The target is a glutathione S-transferase domain protein from Alphaproteobacteria.

Target sequence: MSVKTHGWAFSPYVRAVRIALNEKGVAHDHVPLALPDLATPQGRALSPFGRVPVLEHDGRRLFETVAILDYVDAAFDGPRLKSGDPYRDALSTAVVAAAGHYLYPTAVMGVFFNQAYILANGGRVDADRLAAAVEATVEPLKAIESVVETLIWLSGGPFMGGPGFGLADAALVPMIQNLSLAEAGRGLMAERPGLSAWFTEAVRRPSVTSTEVPIPNFGLPPD

Starting minibinder sequence: MTRAEHRAEIKRLFDELAERFPAERGKAERGKKLAVSMIDNGLPPDQAEIIIFALQAELDKKAQ

Predicted complex (target, then binder):
């Protein structure tokens, strides 16, 4: 049995898949890609829409984080990451999709990159861009918190999956962790007590911590 | 934002970096060429946008 994840290790989407595999007790190898690698013919053959992650299982390839997470739960033994209740599982899928559509462009591309990434790499924060990104993150973060709280209530908690992780926990925790690497992101989370309580517990799971890597430098190749 | 609009915005951001760091204009042009090539080869514009942050941090560091 061969299980591989392809992408850059810091991607919250790559981490989501690796967290789910870890929760299932599935050993896997991570195959690193650089950002331009997906623009090559080989990269396009691997990832038809040029996105990471790609899951490879015994030569079978999958893309789209939502689909990969569903496959990981169904294809491997170990703890179930779906409840079997159609409403809870639909809300869980909605969190995964909504995080990608609404949090990634705001919390990650906006707040994390404009503050935490820039500072970690010796840059200077653009105050106006950061302020705009913080403002843009308020409503998506509030909406996600509402669904997280609903799922925790339905499952009995402390996680959206209940006593253990579900798919939504695996997908959301690395995005919130990226946000929380920024001081401005920690400020946003301070206004979200339900989401913060969940995150404090979720970020400590071994399945999560084993996927942590330092903030990378995506620098240009030399001349 | 459409793919074309996102592409144009990314080009504009590189042009802004080149103006802010005229001694590094060549590097800003190389970054722009890479980012546009990624988009033109079908990659999502948000992945290409990461190149802007990488260049910005590098140029800010050099100016210190």
């Amino acid at each position: 049995m061969s299980v591989k994840t392809h992408g850059w290790a810091f991607s919250p989407y790559v981490r989501a898949v690796r967290i789910a595999l870890n929760e299932k007790g599935v050993a896997h190898d991570h195959v690193p890609l650089a950002l331009p690698d997906l623009a090559t013919p080989q990269g396009r053959a691997l990832s038809p829409f040029g996105r990471v992650p790609v899951l490879e299982h015994d030569g079978r390839r999958l893309f789209e984080t939502v689909a990969i997470l569903d496959y990981v739960d169904a294809a491997f033994d170990g703890p179930r990451l779906k409840s079997g209740d159609p409403y809870r599982d639909a809300l869980s899928t909605a969190v995964v999709a909504a995080a990608g559509h609404y949090l990634y462009p705001t919390a990650v591309m906006g707040v994390f990159f404009n503050q935490a990434y820039i500072l970690a790499n010796g840059g200077r924060v653009d105050a106006d861009r950061l302020a705009a990104a913080v403002e843009a993150t308020v409503e998506p973060l509030k909406a996600i918190e509402s669904v997280v709280e609903t799922l925790i209530w339905l499952s009995g908690g402390p996680f959206m999956g209940g006593p253990g992780f579900g798919l939504a926990d695996a997908a959301l925790v690395p995005m919130i962790q990226n946000l929380s690497l920024a001081e401005a992101g920690r400020g946003l989370m301070a206004e979200r007590p339900g989401l913060s309580a969940w995150f404090t517990e979720a970020v400590r799971r071994p399945s999560v911590t084993s996927t942590e890597v330092p903030i990378p430098n995506f620098g240009l190749p030399p001349d | 934002m459409t793919r074309a609009e996102h592409r144009a915005e990314i080009k504009r951001l590189f042009d802004e970096l080149a103006e802010r760091f005229p001694a590094e204009r060549g590097k800003a042009e190389r970054g722009k060429k890479l980012a546009v090539s990624m988009i033109d080869n079908g990659l999502p514009p948000d992945q290409a946008e990461i190149i802007i942050f990488a260049l910005q941090a590098e140029l800010d560091k050099k100016a210190q």

All structures and effects on binding described here are a model's predictions, plausible but never measured.

## Variant 1: Pro44Asp

The first mutation, Pro44Asp in the binder loop before helix 3, is favored by the calculation. Proline rests against the target's Gly50 and Arg51. Aspartate still touches Arg51, but adds a salt bridge to it and a backbone-to-backbone hydrogen bond with Gly50. The gain probably reflects a complementary charge, and perhaps the backbone NH that proline lacks. This variant becomes the baseline.

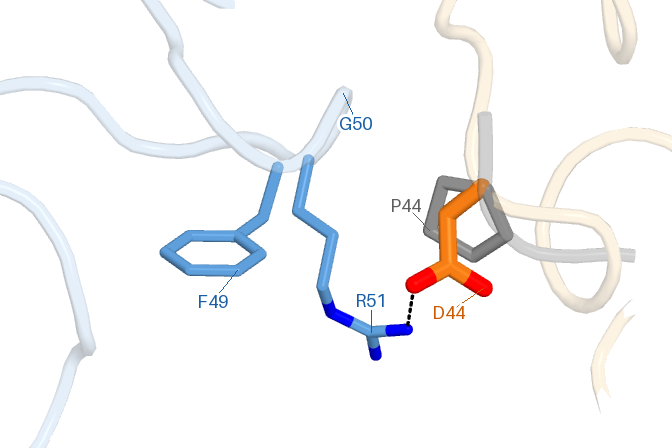
Pro44Asp beside target Phe49, Gly50 and Arg51, with the old side chain gray, the new one orange and target residues blue. Throughout, dashed lines are the polar contacts of just the one model drawn; the discussion ignores those that don't recur across predictions.

## Variant 2: Asp46Asn

With Asp46Asn in helix 3, the modelled interface deteriorates sharply. The binder's Asp46 also forms a salt bridge with target Arg51, and with asparagine there the model cannot place the binder reliably. The two side chains are nearly the same shape, which points to the negative charge as the important feature. Asp46 stays.

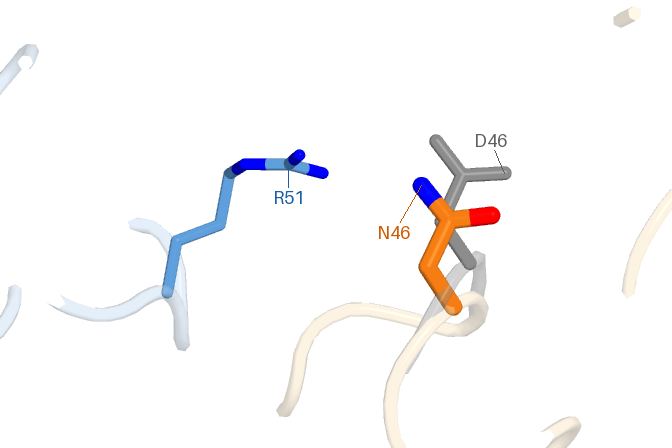
Asp46Asn, overlaid on the baseline pose, with target Arg51.

## Variant 3: Asp60Tyr

Asp60Tyr, near the end of helix 3, is strongly disfavored and is dropped. Both side chains lie against target Gly123 and Arg124, but only aspartate hydrogen-bonds to the Arg124 backbone. Elsewhere, binder Glu16 loses its salt bridge to target Arg129, while binder Arg20 gains one to Asp126 and binder Ile50 reaches Trp8. A large ring seems a poor substitute for a short, well-placed hydrogen-bond acceptor.

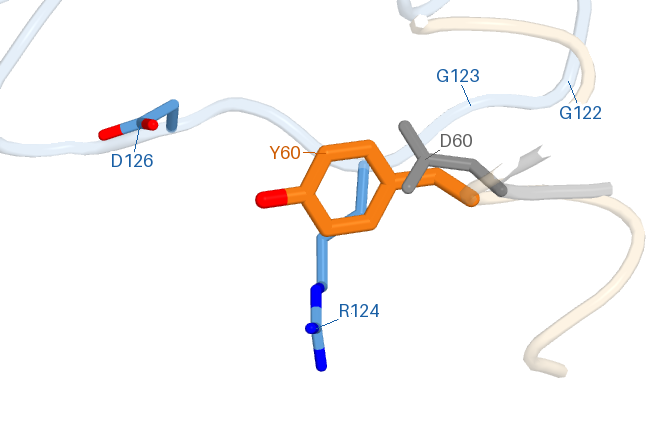
Asp60Tyr with target Gly122, Gly123, Arg124 and Asp126.

## Variant 4: Glu16Arg

The calculation heavily disfavors Glu16Arg, a charge reversal in helix 1. In the baseline, the glutamate pairs with target Arg129; the variant yields no trustworthy complex to inspect. A likely cause is that attraction turns into repulsion between arginines. The baseline keeps Glu16.

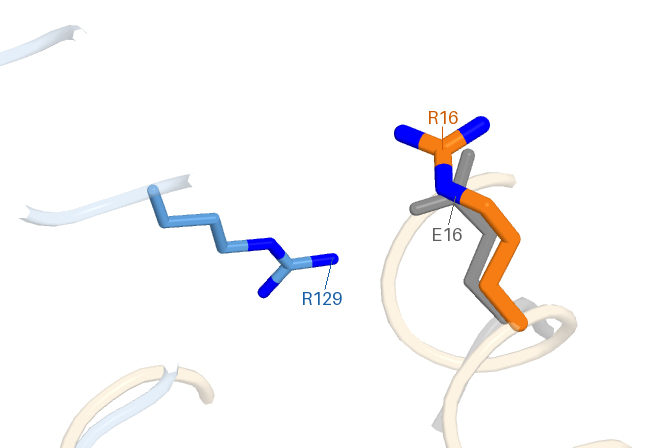
Glu16Arg, superimposed on the baseline pose, near target Arg129.

## Variant 5: Ala57Leu

Ala57Leu enlarges a helix 3 side chain, and the modelled interface deteriorates. Alanine touches target Asn121, and leucine reaches Tyr117 and Ile118 as well. Although other contacts also appear, the binder's Ile51, Ala54 and Asp60 lose their packing against target Leu220, Phe218 and Arg124, respectively. The extra bulk may nudge the helix out of its seat, so a mutation should be judged beyond its own neighbors. Alanine is retained.

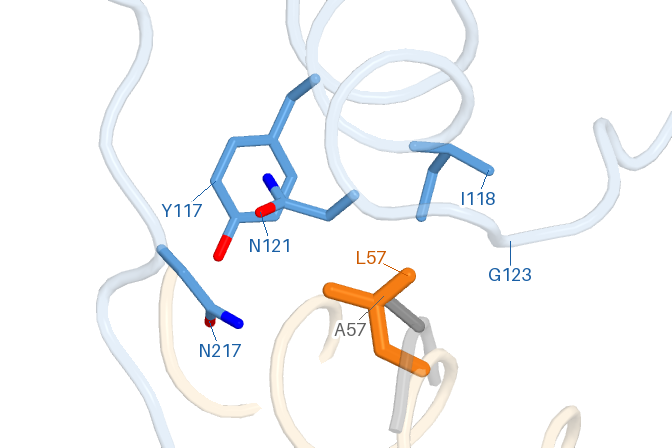
Ala57Leu among target Tyr117, Ile118, Asn121, Gly123 and Asn217.

## Variant 6: Leu34His

Leu34His in helix 2 leaves the prediction essentially unchanged and is not adopted. Leucine sits against target Leu220, whereas histidine only grazes Pro221. The binder's Phe14, Leu17 and Lys27 now meet Leu220, which may compensate. Binder Leu43 also parts from target Leu38, and the binder loses its Asp44 backbone hydrogen bond and Glu16 salt bridge, suggesting that these contacts are not indispensable.

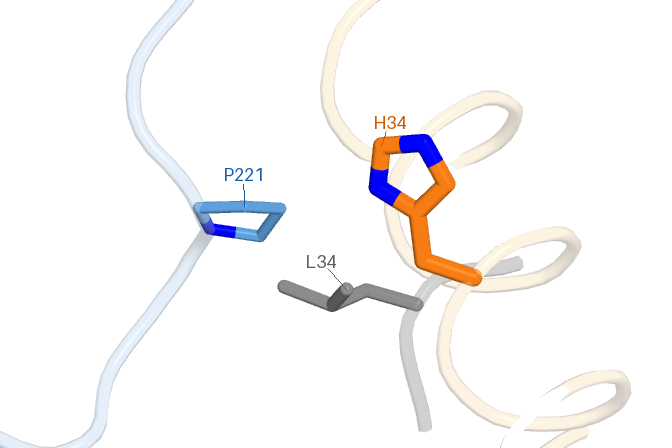
Leu34His near target Pro221, with the old binder overlaid on the new pose.

## Variant 7: Phe53Leu

Phe53Leu, in the middle of helix 3, is disfavored by a wide margin. The phenylalanine nestles among target Met109, Phe113, Asn114 and Tyr117, and with leucine the model finds no convincing binding arrangement. Hydrophobicity alone appears insufficient: this partly aromatic patch probably needs the ring's broad, flat surface. Phe53 remains.

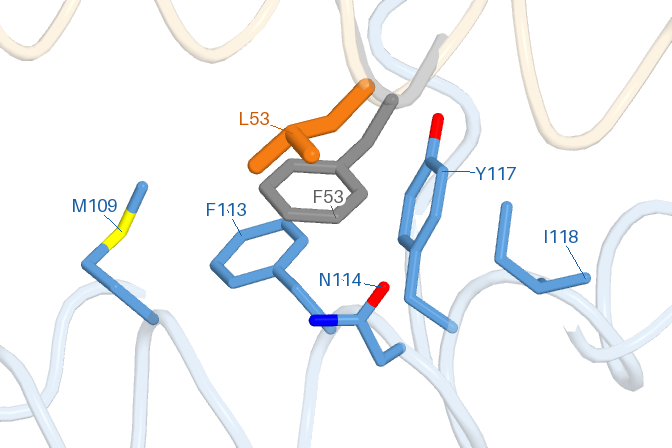
Phe53Leu, placed on the baseline pose, with target Met109, Phe113, Asn114, Tyr117 and Ile118.

## Variant 8: Met38Phe

When Met38Phe is introduced in helix 2, the modelled interface worsens. Methionine lies against target Pro36 and Ala39. Phenylalanine contacts target Leu38 instead, and binder Ile51 loses touch with target Leu220. A flexible chain may follow this surface better than a rigid ring can, and the baseline keeps methionine.

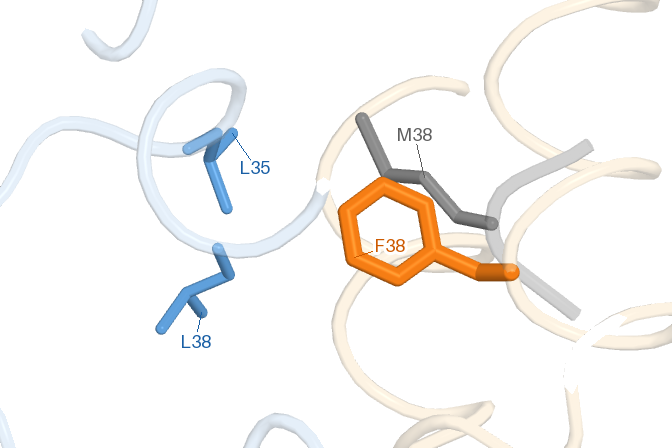
Met38Phe beside target Leu35 and Leu38, with the old binder superimposed on the new pose.

## Variant 9: Asp60Glu

Asp60Glu lengthens the side chain by one methylene and is strongly disfavored by the calculation. Where aspartate fits against target Gly123 and Arg124 and bonds to the latter's backbone, glutamate leaves the binder's placement uncertain. The charge is preserved, so this result and the tyrosine variant together suggest that reach and geometry matter here. Asp60 is kept.

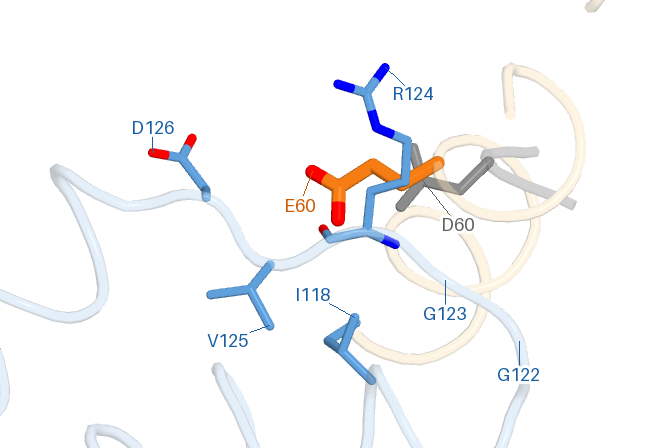
Asp60Glu, overlaid on the baseline pose, with target Ile118 and the stretch from Gly122 to Asp126.

## Variant 10: Gln47Arg

Gln47Arg, early in helix 3, causes a large deterioration in the modelled interface and is discarded. Glutamine contacts target Trp8, while the variant has no dependable docked structure. A charged group may be hard to accommodate beside that hydrophobic ring, and nearby target Arg51 could add repulsion.

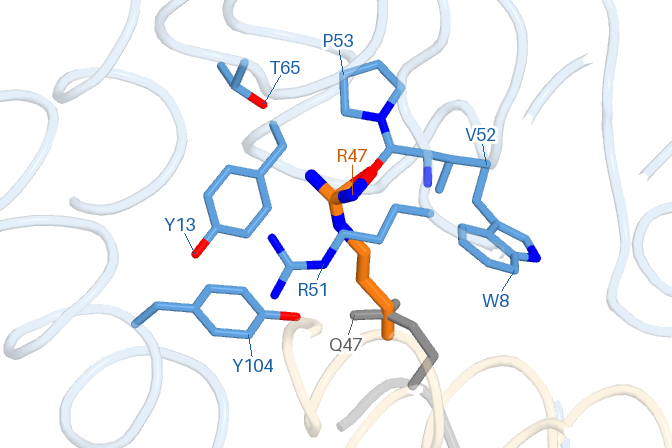
Gln47Arg with target residues including Trp8, Arg51, Val52 and Tyr104.

## Variant 11: Arg30His

The calculation neither favors nor disfavors Arg30His in helix 2. Arginine's salt bridge with target Asp223 gives way to simple packing by histidine, and binder Arg20 picks up a salt bridge with target Asp126. Either the changes offset each other or the original bridge contributes little. The baseline is unchanged.

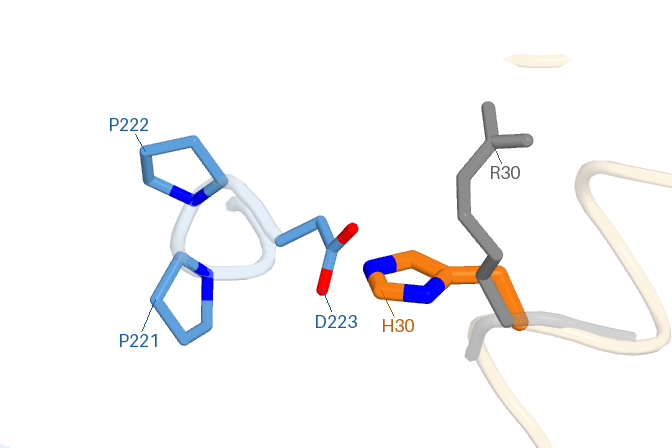
Arg30His beside target Pro221, Pro222 and Asp223.

## Variant 12: Gln56Val

With Gln56Val in helix 3, the modelled interface deteriorates severely. Glutamine leans on target Ile118, but the valine variant cannot be positioned with confidence. Valine is shorter, and its branching close to the backbone suits helices poorly. Either property could matter, and the contacts do not settle which. Glutamine stays.

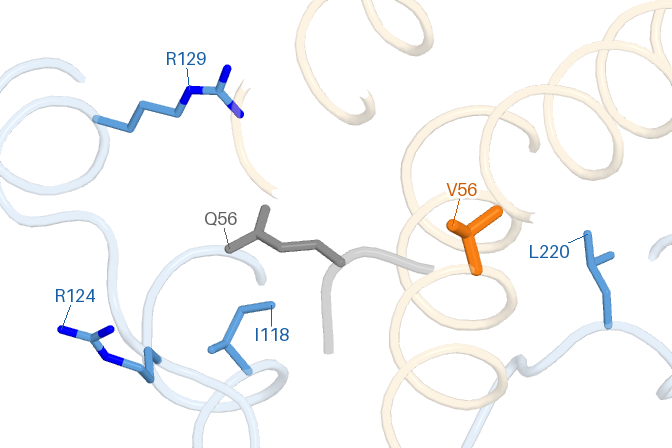
Gln56Val, set on the baseline pose, with target Ile118, Arg124, Arg129 and Leu220.

## Variant 13: Gln47Tyr

Gln47Tyr improves the modelled interface. Tyrosine preserves glutamine's contact with target Trp8, extends to target Leu35, Leu38 and Arg51, and hydrogen-bonds to the backbone of Val52. Its ring appears to fill a largely hydrophobic pocket while its hydroxyl finds a polar partner, all without introducing a charge. Tyr47 joins Asp44 in the new baseline.

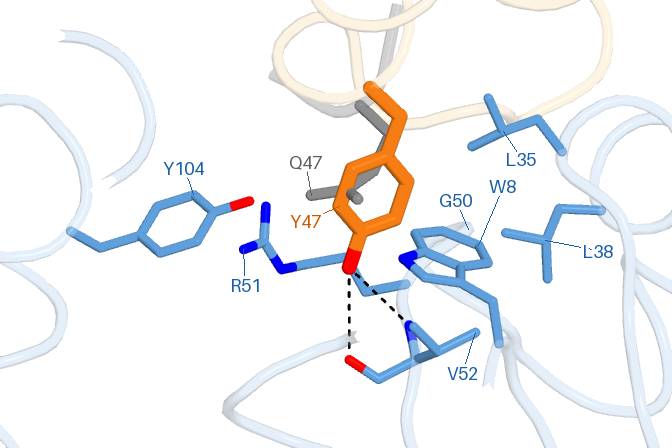
Gln47Tyr among target Trp8, Leu35, Leu38, Gly50, Arg51, Val52 and Tyr104.

## Variant 14: Asn41Gln

Asn41Gln, at the end of helix 2, makes no appreciable difference to the calculation. Asparagine touches target Ala39, whereas the longer glutamine hydrogen-bonds to target Arg44. The binder's Leu43 and Asp46 gain packing, but its Met38 leaves target Pro36 and Ala39, and its Asp44 loses the backbone bond to Gly50. Gains and losses seem to cancel, and the mutation is not carried forward.

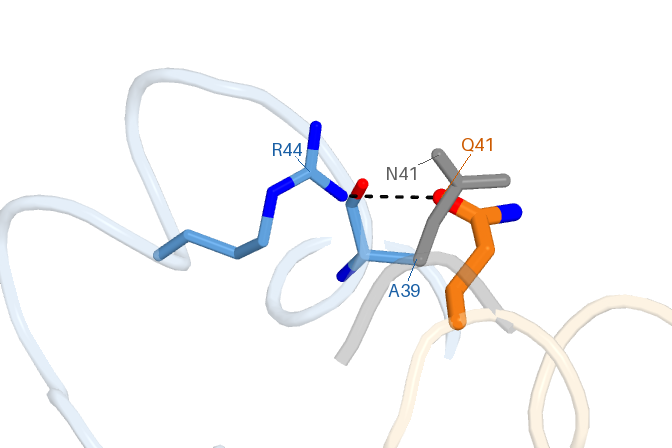
Asn41Gln with target Ala39 and Arg44.

## Variant 15: Tyr47Asp

The calculation strongly disfavors Tyr47Asp. Without the ring that meets target Trp8, Leu35 and Leu38 and the hydroxyl that reaches Val52, no reliable complex emerges. An acid might look attractive near target Arg51, yet both charges have now fared badly at this position. The pocket probably prefers a large neutral residue, and Tyr47 is retained.

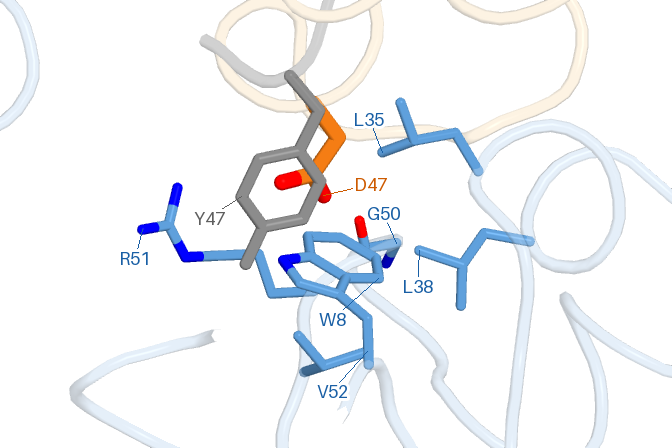
Tyr47Asp, overlaid on the baseline pose, with target Trp8, Leu35, Leu38, Gly50, Arg51 and Val52.

## Variant 16: Arg30Ala

Arg30Ala trims the side chain to a methyl group, and the modelled interface is about as good as before. The salt bridge to target Asp223 disappears, and alanine makes no persistent contact in its place. Together with the histidine variant, this suggests that the bridge is worth little, perhaps because Asp223 is the target's last residue and may be mobile. The baseline keeps arginine.

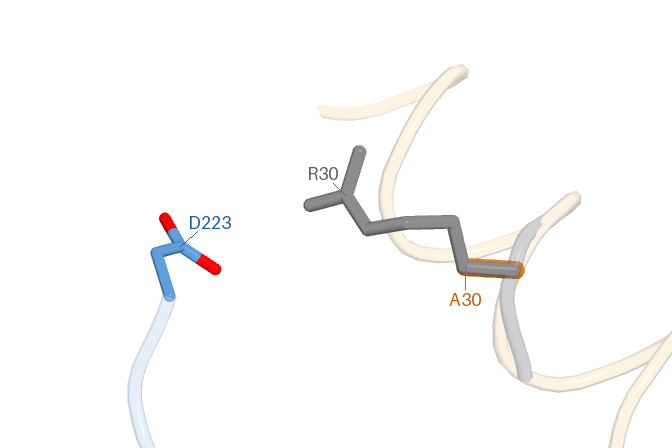
Arg30Ala with target Asp223.

## The final design and the target's preferences

The best design carries Pro44Asp and Gln47Tyr. The calculation favors it greatly over the starting binder and predicts its interface with confidence.

Final sequence: MTRAEHRAEIKRLFDELAERFPAERGKAERGKKLAVSMIDNGLDPDYAEIIIFALQAELDKKAQ

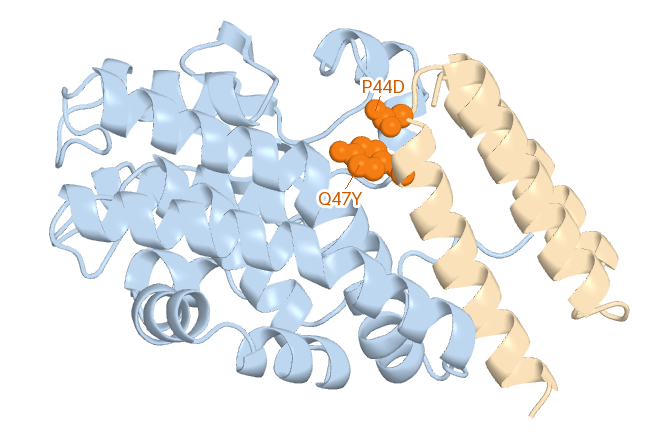
The whole final complex, with the target pale blue, the binder pale orange and the side chains from Pro44Asp and Gln47Tyr as orange spheres.

The predictions favor an interface carried by binder helix 3 and the loop before it. Aspartates at binder positions 44 and 46 pair with target Arg51, and a tyrosine at 47 fills the site lined by target Trp8, Leu35 and Leu38 while bonding to the Val52 backbone. Farther along, the preferred residues are an aromatic Phe53 against target Phe113 and Tyr117, Gln56 beside target Ile118, a small Ala57, and a short Asp60 that reaches the target's Arg124 backbone. On the other binder helices, flexible Met38 and acidic Glu16 are favored over the alternatives tried, while positions 30, 34 and 41 tolerate the tested changes without benefit.

The predictions argue against a charge of either sign at binder position 47, a positive charge at 16, neutralizing 46, shrinking 53, valine at 56, and bulkier residues at 38, 57 or 60. Even conservative mutations at 46, 53 and 60 come at a large predicted cost.